Mutating a nanobody against a DUF3892 domain-containing protein

The nanobody covers a patch of beta strands on its target, a DUF3892 domain-containing protein from Chloroflexota. A tryptophan and a leucine give the patch a nonpolar middle, bordered by histidines, an arginine, acidic side chains and the target's C-terminal tail. All structures and effects here come from a prediction model, and real binding may differ.

Target sequence: MLKPIFSRPKYDGVVEAVHYEDDGQVAWVRAYERRGPTWSDHVLLDRQTLINRLKKGRRFYAGDRNEFQASEFEVSSRIKLVKTKNGEAIVLGKDKAEKDDLGSLPVI

Starting nanobody: QVQLQESGGGLVQAGGSLRLSCAASGSNFSDNIMGWYRQAPGKQREFVAISYRTSVVYAGSVKGRFTISRDNAKNTVYLQMNSLEPEDTAVYYCNVVQGYVGYWGQGTQVTVSA

In silico complex, binder last:
């Protein structure tokens, strides 16, 4: 338990909502990003920006800000990149996919 | 709740400029995502630009040519379109997201002639 206090935080970003293109690809997400010991306000990340974050090892989870808890976020599954035939897909908690799918995240 | 009024579309020669406006009324305008989408005949609707607080995101095809801006006092979002090309011809739609609810305008036609 003390090790997490002296090491890297458990996650680096929280995605709370997604907008898809008509073809089903993620266009952008509404998220929070960790900025050192603090968190950003809401930001929008387009698909390529989110992919770049994930490729750099930043850990993003689906979730929302919790008004009543010290942690400030309730998170669920990790957002991942998986390889497809012709590229990459952004997925929620899965190890395989052929297209983007952020599951039960609110679509806005 | 939210009603959107688009304006500024029209016919323009290639290389020209247009400025689209979208005025939002009804609900409190604060803290909304506002943006522009477009749909050319026979194509899927595509994202053009969105603005939320300090974040602005553009589609790759319009970066450097289009600029989104907003006037919160007037509840209005703008799209300045410069260096227009025939491929920019489409119906342009305003989109506003308040919380988790999205609203769409009726669209305004932009036609760019060669």
């Amino acid at each position: 338990m003390l090790k997490p206090i002296f090491s890297r935080p458990k996650y680096d970003g929280v995605v709370e909502a997604v907008h898809y293109e008509d073809d089903g690809q993620v266009a952008w997400v509404r998220a929070y990003e960790r900025r050192g010991p603090t968190w950003s306000d809401h930001v929008l990340l387009d698909r390529q920006t989110l992919i770049n974050r994930l490729k750099k090892g930043r850990r993003f989870y689906a979730g929302d800000r919790n008004e009543f808890q010290a942690s400030e976020f309730e998170v669920s599954s990790r957002i991942k990149l998986v390889k497809t035939k012709n590229g990459e897909a952004i997925v929620l908690g899965k190890d395989k996919a052929e297209k983007d799918d952020l599951g039960s995240l609110p679509v806005i | 709740q939210v009603q959107l009024q688009e304006s500024g579309g029209g016919l323009v020669q290639a290389g020209g400029s247009l400025r689209l406006s979208c005025a939002a009324s009804g609900s409190n305008f604060s803290d909304n995502i506002m943006g522009w989408y477009r749909q050319a005949p026979g194509k899927q609707r595509e994202f053009v630009a969105i603005s939320y607080r300090t974040s602005v995101v553009y589609a790759g095809s319009v970066k450097g040519r289009f600029t989104i801006s907003r006037d919160n006092a007037k509840n209005t979002v703008y799209l300045q379109m410069n260096s227009l090309e025939p491929e920019d011809t489409a119906v342009y739609y305003c989109n506003v997201v308040q919380g988790y609810v999205g609203y769409w305008g009726q669209g305004t036609q932009v036609t760019v002639s060669a």

Residues are numbered sequentially along each chain, not by an antibody scheme. At the start, the nanobody's CDR2 lies along target residues Asp41 to Asp46, its CDR3 reaches target Arg30, Pro106 and Ile108, and its framework rests on target His19 and Trp28. Every mutation is in the nanobody, and each round is compared with the template, the best design so far.

Round 1 makes V97I in CDR3, where valine packs against target Ile108. Predicted affinity increases. Ile97 keeps that contact and also reaches target Trp28, so its extra methyl group probably helps fill the space between two nonpolar side chains. The mutation enters the template.

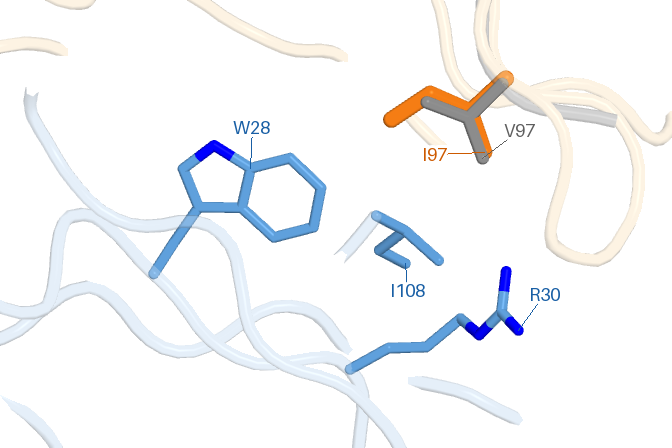
V97I beside target Trp28, Arg30 and Ile108, with the old side chain in gray, the new one in orange and target residues in blue. These views use one predicted model apiece and draw its polar contacts as dashes; some don't hold up in repeat predictions, and the text doesn't count them.

Round 2 pairs S55V with Y100K. Ser55, in CDR2, lies against target Val43 and Leu44 and hydrogen-bonds to the Leu44 backbone, while Tyr100, in CDR3, rests on target Pro106 and Ile108. Predicted affinity decreases sharply, and the model cannot place the nanobody reliably. Valine has no hydroxyl and lysine puts a charge by a nonpolar site, so either could be responsible. Neither is kept.

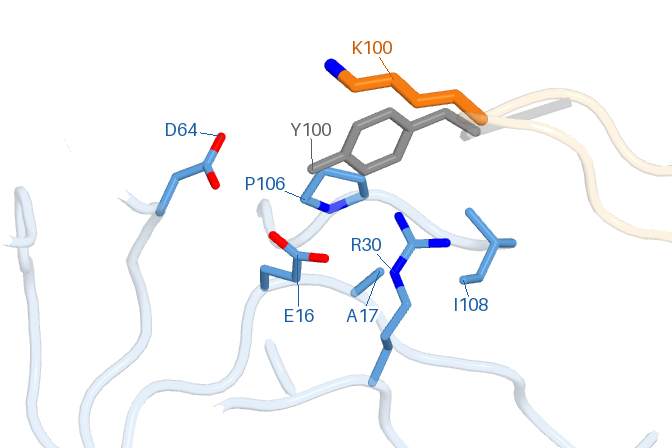
Y100K, laid onto the earlier design's pose, with target Pro106 and Ile108.

Round 3 tries G99E and Y100I in CDR3. The Gly99 backbone hydrogen-bonds to target Arg30, next to Tyr100's contact with the tail. The result is a decrease in predicted affinity, and the template stays. Despite their opposite charges, Glu99 only grazes Arg30, and Ile100 holds target Ile108 but not Pro106. Both losses may contribute.

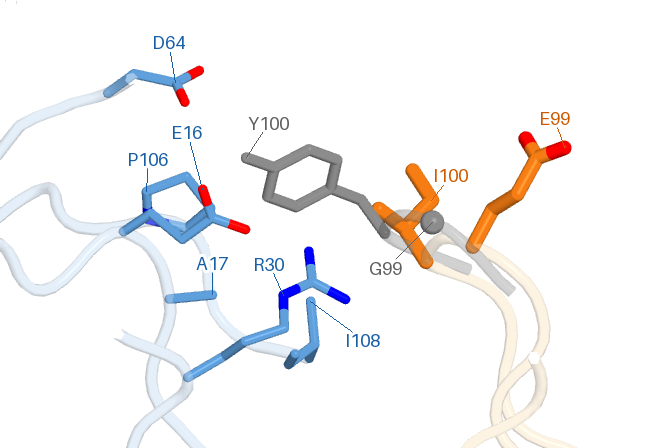
Y100I and G99E near target Arg30, Pro106 and Ile108.

Round 4 combines I33G, at a CDR1 residue touching target Trp28, with S55L, at the serine bonded to the target's Leu44 backbone. A large decrease in predicted affinity follows, with no dependable pose, and both are dropped. Glycine removes a side chain and loosens the loop, while leucine trades a hydroxyl for bulk. Their effects cannot be separated.

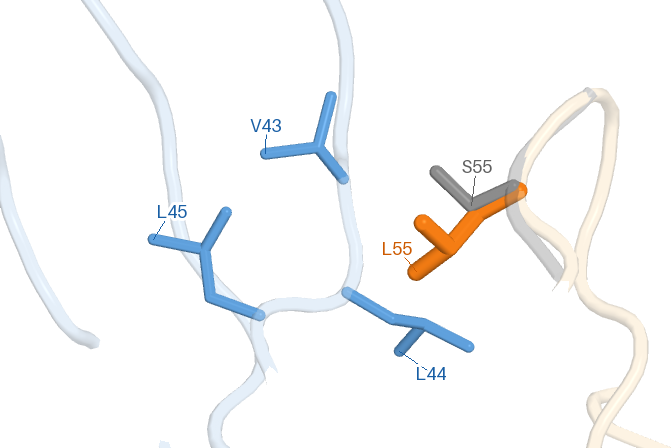
S55L, overlaid on the earlier design's pose, beside target Val43, Leu44 and Leu45.

In round 5, S55Y and G99M replace two small residues that hydrogen-bond to target Leu44 and Arg30, respectively. Predicted affinity decreases steeply, leaving the complex uncertain and the template unchanged. Tyrosine carries its hydroxyl much farther out than serine does, and methionine may crowd a spot where the backbone makes the contact.

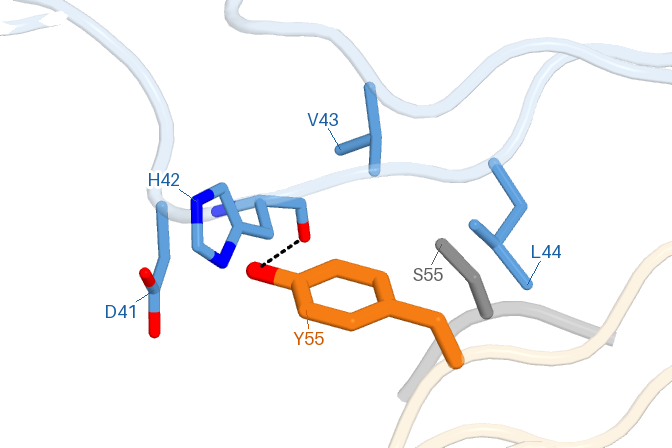
S55Y with target Asp41, His42, Val43 and Leu44.

Round 6 introduces Y52W and V57M in CDR2. Tyr52 packs against target Arg30, His42 and Leu44 and hydrogen-bonds to His42; Val57 touches target Leu44 and Asp46. The pair greatly decreases predicted affinity and is set aside. No trustworthy pose emerges, though two larger side chains could plausibly overfill the space around Leu44.

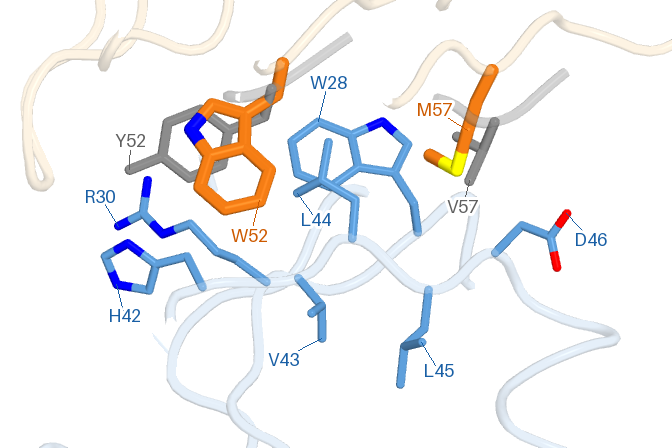
Y52W and V57M among target Arg30, His42, Leu44 and Asp46.

Round 7 makes Y52R and S55G, replacing the CDR2 residues that hydrogen-bond to target His42 and Leu44. Predicted affinity decreases by a wide margin, the nanobody's placement is unresolved, and the template stands. Arginine might be repelled by target Arg30, and glycine gives up serine's hydroxyl.

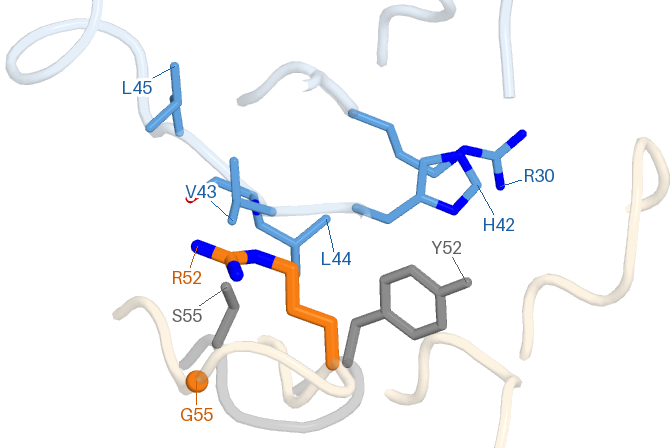
Y52R and S55G, placed on the earlier design's pose, near target Arg30, His42 and Leu44.

Round 8 tests Y100E alone, at the ring lying on target Pro106 and Ile108. Predicted affinity decreases, so tyrosine stays. Glu100 finds no lasting partner, and a backbone hydrogen bond from nanobody Phe47 to target Glu21 also disappears. A carboxylate likely suits this nonpolar site poorly, especially with target Glu16 nearby.

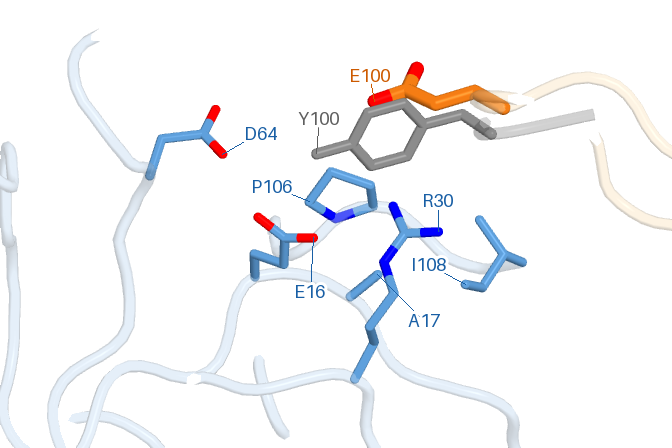
Y100E with target Glu16, Pro106 and Ile108.

Round 9 brings together I97F and Y100S. Both old residues touch target Ile108, with Ile97 also on Trp28 and Tyr100 on Pro106. Here predicted affinity decreases markedly, and without a credible pose the cause is open. Phenylalanine may be too large for the gap, and serine too small to cover the tail. Both are discarded.

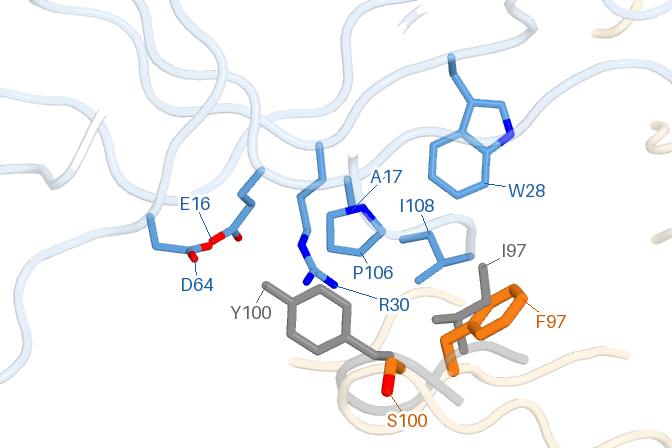
Y100S and I97F near target Trp28, Pro106 and Ile108.

Round 10 makes Y100L, putting an aliphatic side chain in place of the ring on target Pro106 and Ile108. Predicted affinity decreases, and the template is retained. Leucine still touches both residues, so the list of partners does not explain the loss. A flat ring may simply fit them more closely, as aromatic rings often do with proline.

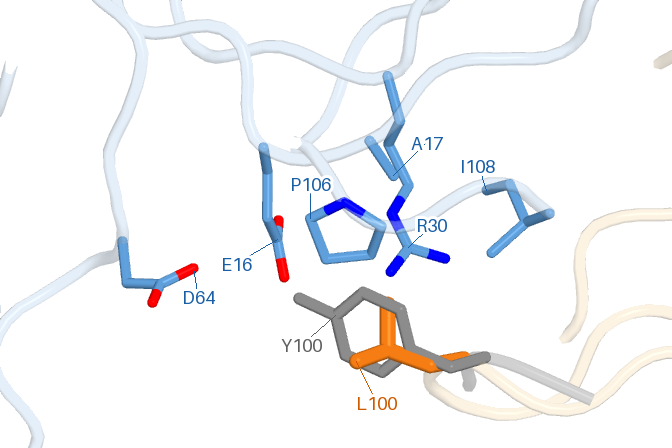
Y100L beside target Pro106 and Ile108.

Round 11 combines I33S and R53H. Ile33 touches target Trp28, and Arg53, in CDR2, forms a salt bridge with target Asp41. Predicted affinity increases, and both join the template. His53 packs against target Asp41 and His42, while Ser33 has no stable contact. The nanobody's framework also loses hydrogen bonds from Tyr37 to target Trp28 and from Phe47 to target Glu21, along with Gln44's contact with target Asp23. These changes do not readily explain the gain, and neither mutation can be credited alone.

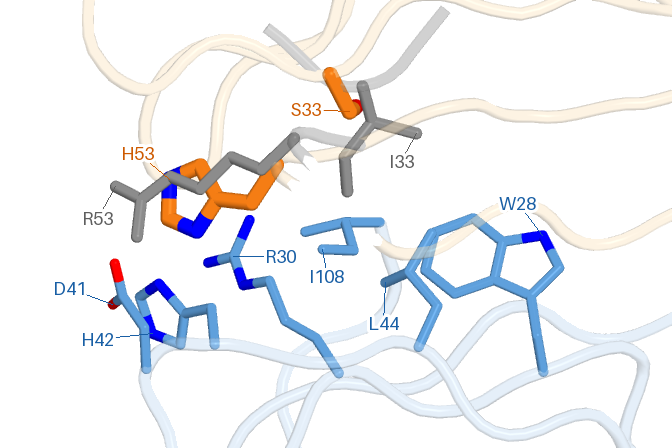
R53H and I33S with target Trp28, Asp41 and His42.

Round 12 tries I50Y and G99S. Ile50, in CDR2, sits on target Trp28 and Leu44, and Gly99 bonds through its backbone to target Arg30. Predicted affinity decreases heavily, with no settled pose, so neither is adopted. Tyrosine may be too bulky for the middle of the patch, or even a small side chain at 99 may disturb the loop.

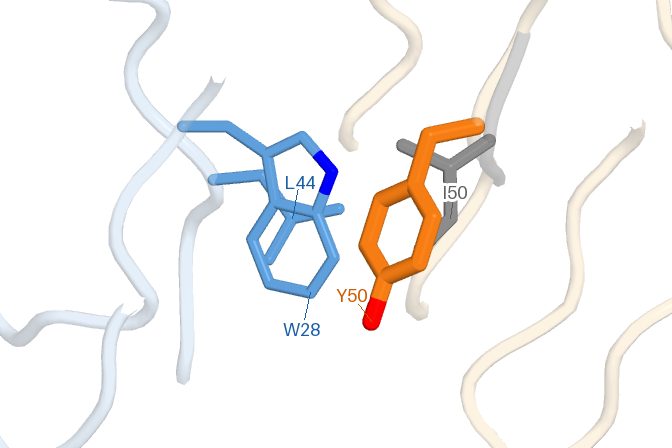
I50Y, superposed on the earlier design's pose, with target Trp28 and Leu44.

Round 13 makes Y52P and Y100W, replacing one tyrosine against target Arg30, His42 and Leu44 and another against the tail. The outcome is a large decrease in predicted affinity and an unreliable complex. Proline could distort the CDR2 backbone, and tryptophan could be too wide for its site. The template keeps both tyrosines.

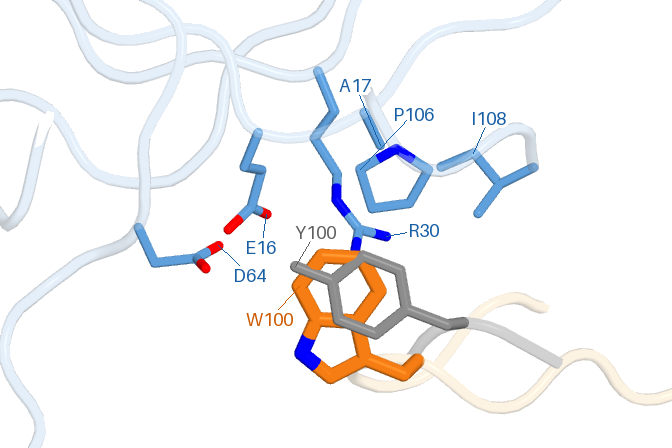
Y100W near target Glu16, Pro106 and Ile108.

Round 14 pairs I50E with Y52W, at two residues that share target Leu44, with Ile50 also on Trp28. Predicted affinity decreases drastically, no convincing pose is found, and the pair is rejected. Burying a charge on that nonpolar surface would be costly, although the tryptophan, present in round 6 too, may share the blame.

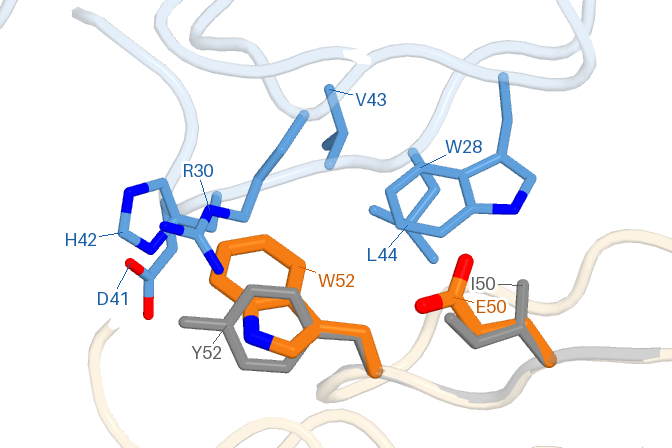
Y52W and I50E, laid onto the earlier design's pose, beside target Trp28, His42 and Leu44.

Round 15 tests H53I, where histidine packs against target Asp41 and His42. This single mutation strongly decreases predicted affinity, so histidine remains. Ile53 hardly reaches either residue, and a new contact between nanobody Phe47 and target Ala27 does not compensate. A branched, nonpolar side chain may suit this polar edge or the loop's shape poorly.

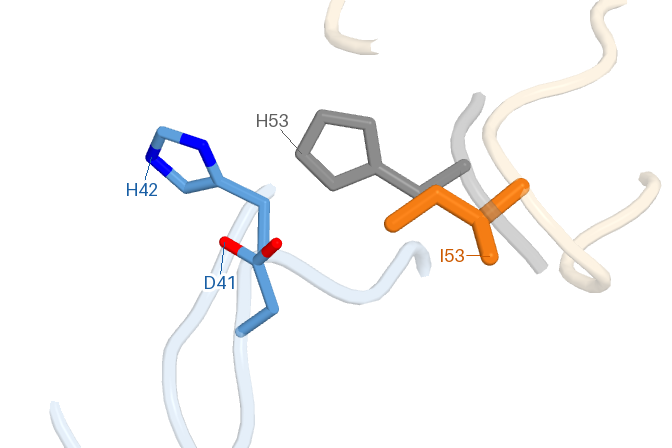
H53I with target Asp41 and His42.

Round 16 combines Y52G and S55T. Tyr52 spans target Arg30, His42 and Leu44, and Ser55 touches target Val43 and Leu44 while bonding to the latter's backbone. Predicted affinity increases, and both are carried forward. Gly52 merely brushes Leu44, whereas Thr55 preserves serine's contacts, including the hydrogen bond. Threonine adds a methyl while keeping a short reach to its hydroxyl, unlike the earlier replacements at 55, and glycine may let CDR2 settle more easily. Which matters more is unknown.

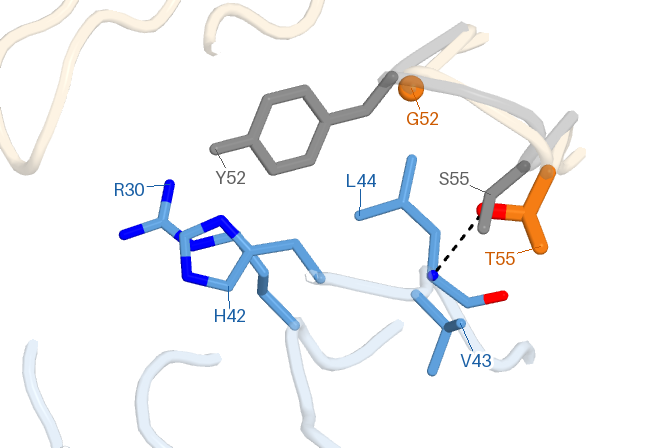
S55T and Y52G near target Arg30, His42, Val43 and Leu44.

Round 17 makes Y100F. In the current template, Tyr100 hydrogen-bonds to target Glu16 as well as resting on Pro106 and Ile108. Predicted affinity is essentially unchanged, and tyrosine is kept. Phe100 loses the hydrogen bond but packs against target Glu16, Ala17, Pro106 and Ile108, suggesting that the ring matters more than the hydroxyl.

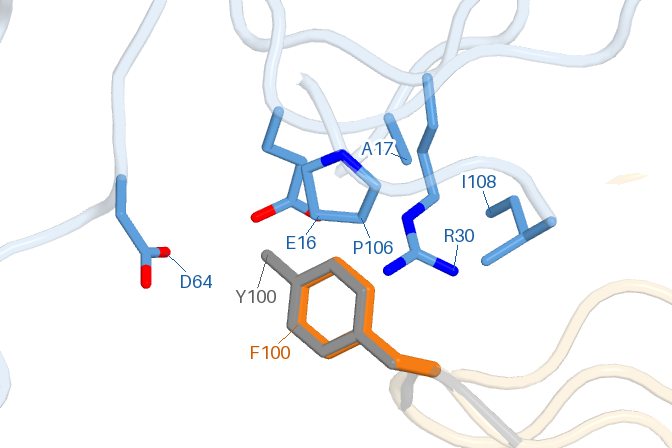
Y100F with target Glu16, Ala17, Pro106 and Ile108.

Round 18 tries S51V, at a CDR2 residue that only skims target Leu44. Predicted affinity holds about level, and the template stays. Valine is just as marginal a contact, which probably explains the tolerance. Elsewhere, nanobody Gln44 gains a contact with target Asp22, and nanobody Glu46 no longer sits close to that like charge, without a clear net benefit.

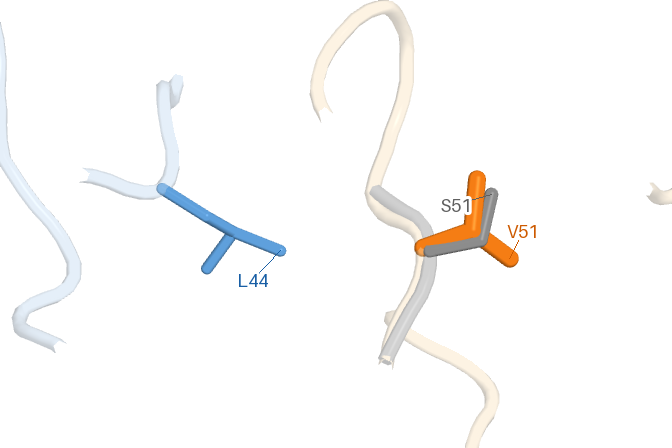
S51V beside target Leu44.

Round 19 joins H53I and Y100F. His53 now has no persistent target contact, while Tyr100 meets target Glu16, Pro106 and Ile108. Predicted affinity decreases sharply, and neither is kept. The pose shifts, with Ile53 making no stable contact and Phe100 touching target Ala17 and Pro106. Rounds 15 and 17 point to H53I as the likelier cause. Direct contacts do not explain this, so position 53 may act through the shape of CDR2.

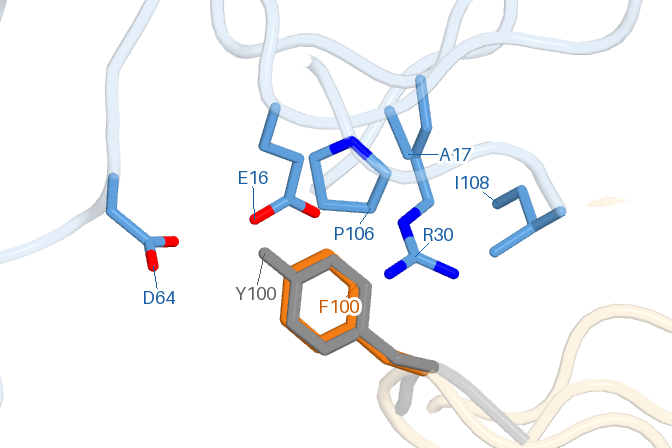
Y100F among target Glu16, Ala17, Pro106 and Ile108.

The best design is the template from round 16, carrying I33S, Y52G, R53H, S55T and V97I. Its predicted affinity is far higher than that of the starting nanobody, and its interface is modelled with confidence.

Final nanobody: QVQLQESGGGLVQAGGSLRLSCAASGSNFSDNSMGWYRQAPGKQREFVAISGHTTVVYAGSVKGRFTISRDNAKNTVYLQMNSLEPEDTAVYYCNVIQGYVGYWGQGTQVTVSA

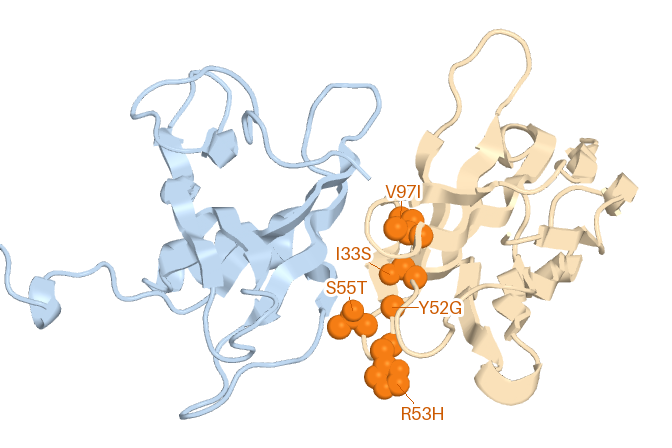
The whole final complex, with the target in pale blue, the nanobody in pale orange and side chains that differ from the start as orange spheres.

For this target, the predictions favor moderately sized nonpolar side chains over Trp28 and Leu44. Nanobody Ile50 and Val57 touch both, Ile97 bridges target Trp28 and Ile108, and framework Phe47 and Tyr37 extend the cover to target His19. Position 55 appears to want a small hydroxyl side chain that can bond to the target's Leu44 backbone. Position 100 does best with a tyrosine or phenylalanine ring on target Pro106 and Ile108, beside a Gly99 whose backbone meets target Arg30. At the rim, nanobody Lys63 forms a salt bridge with target Asp46.

The predictions also favor histidine over isoleucine at 53, and accept serine at 33 and glycine at 52, so not every starting contact needs preserving. The clearest things to avoid are isoleucine at 53 and glutamate or leucine at 100. Extra bulk at 50, 52 or 57, a phenylalanine at 97, charge at 50, a side chain at 99 and loss of the short hydroxyl at 55 also look unfavorable, though that evidence comes only from paired mutations.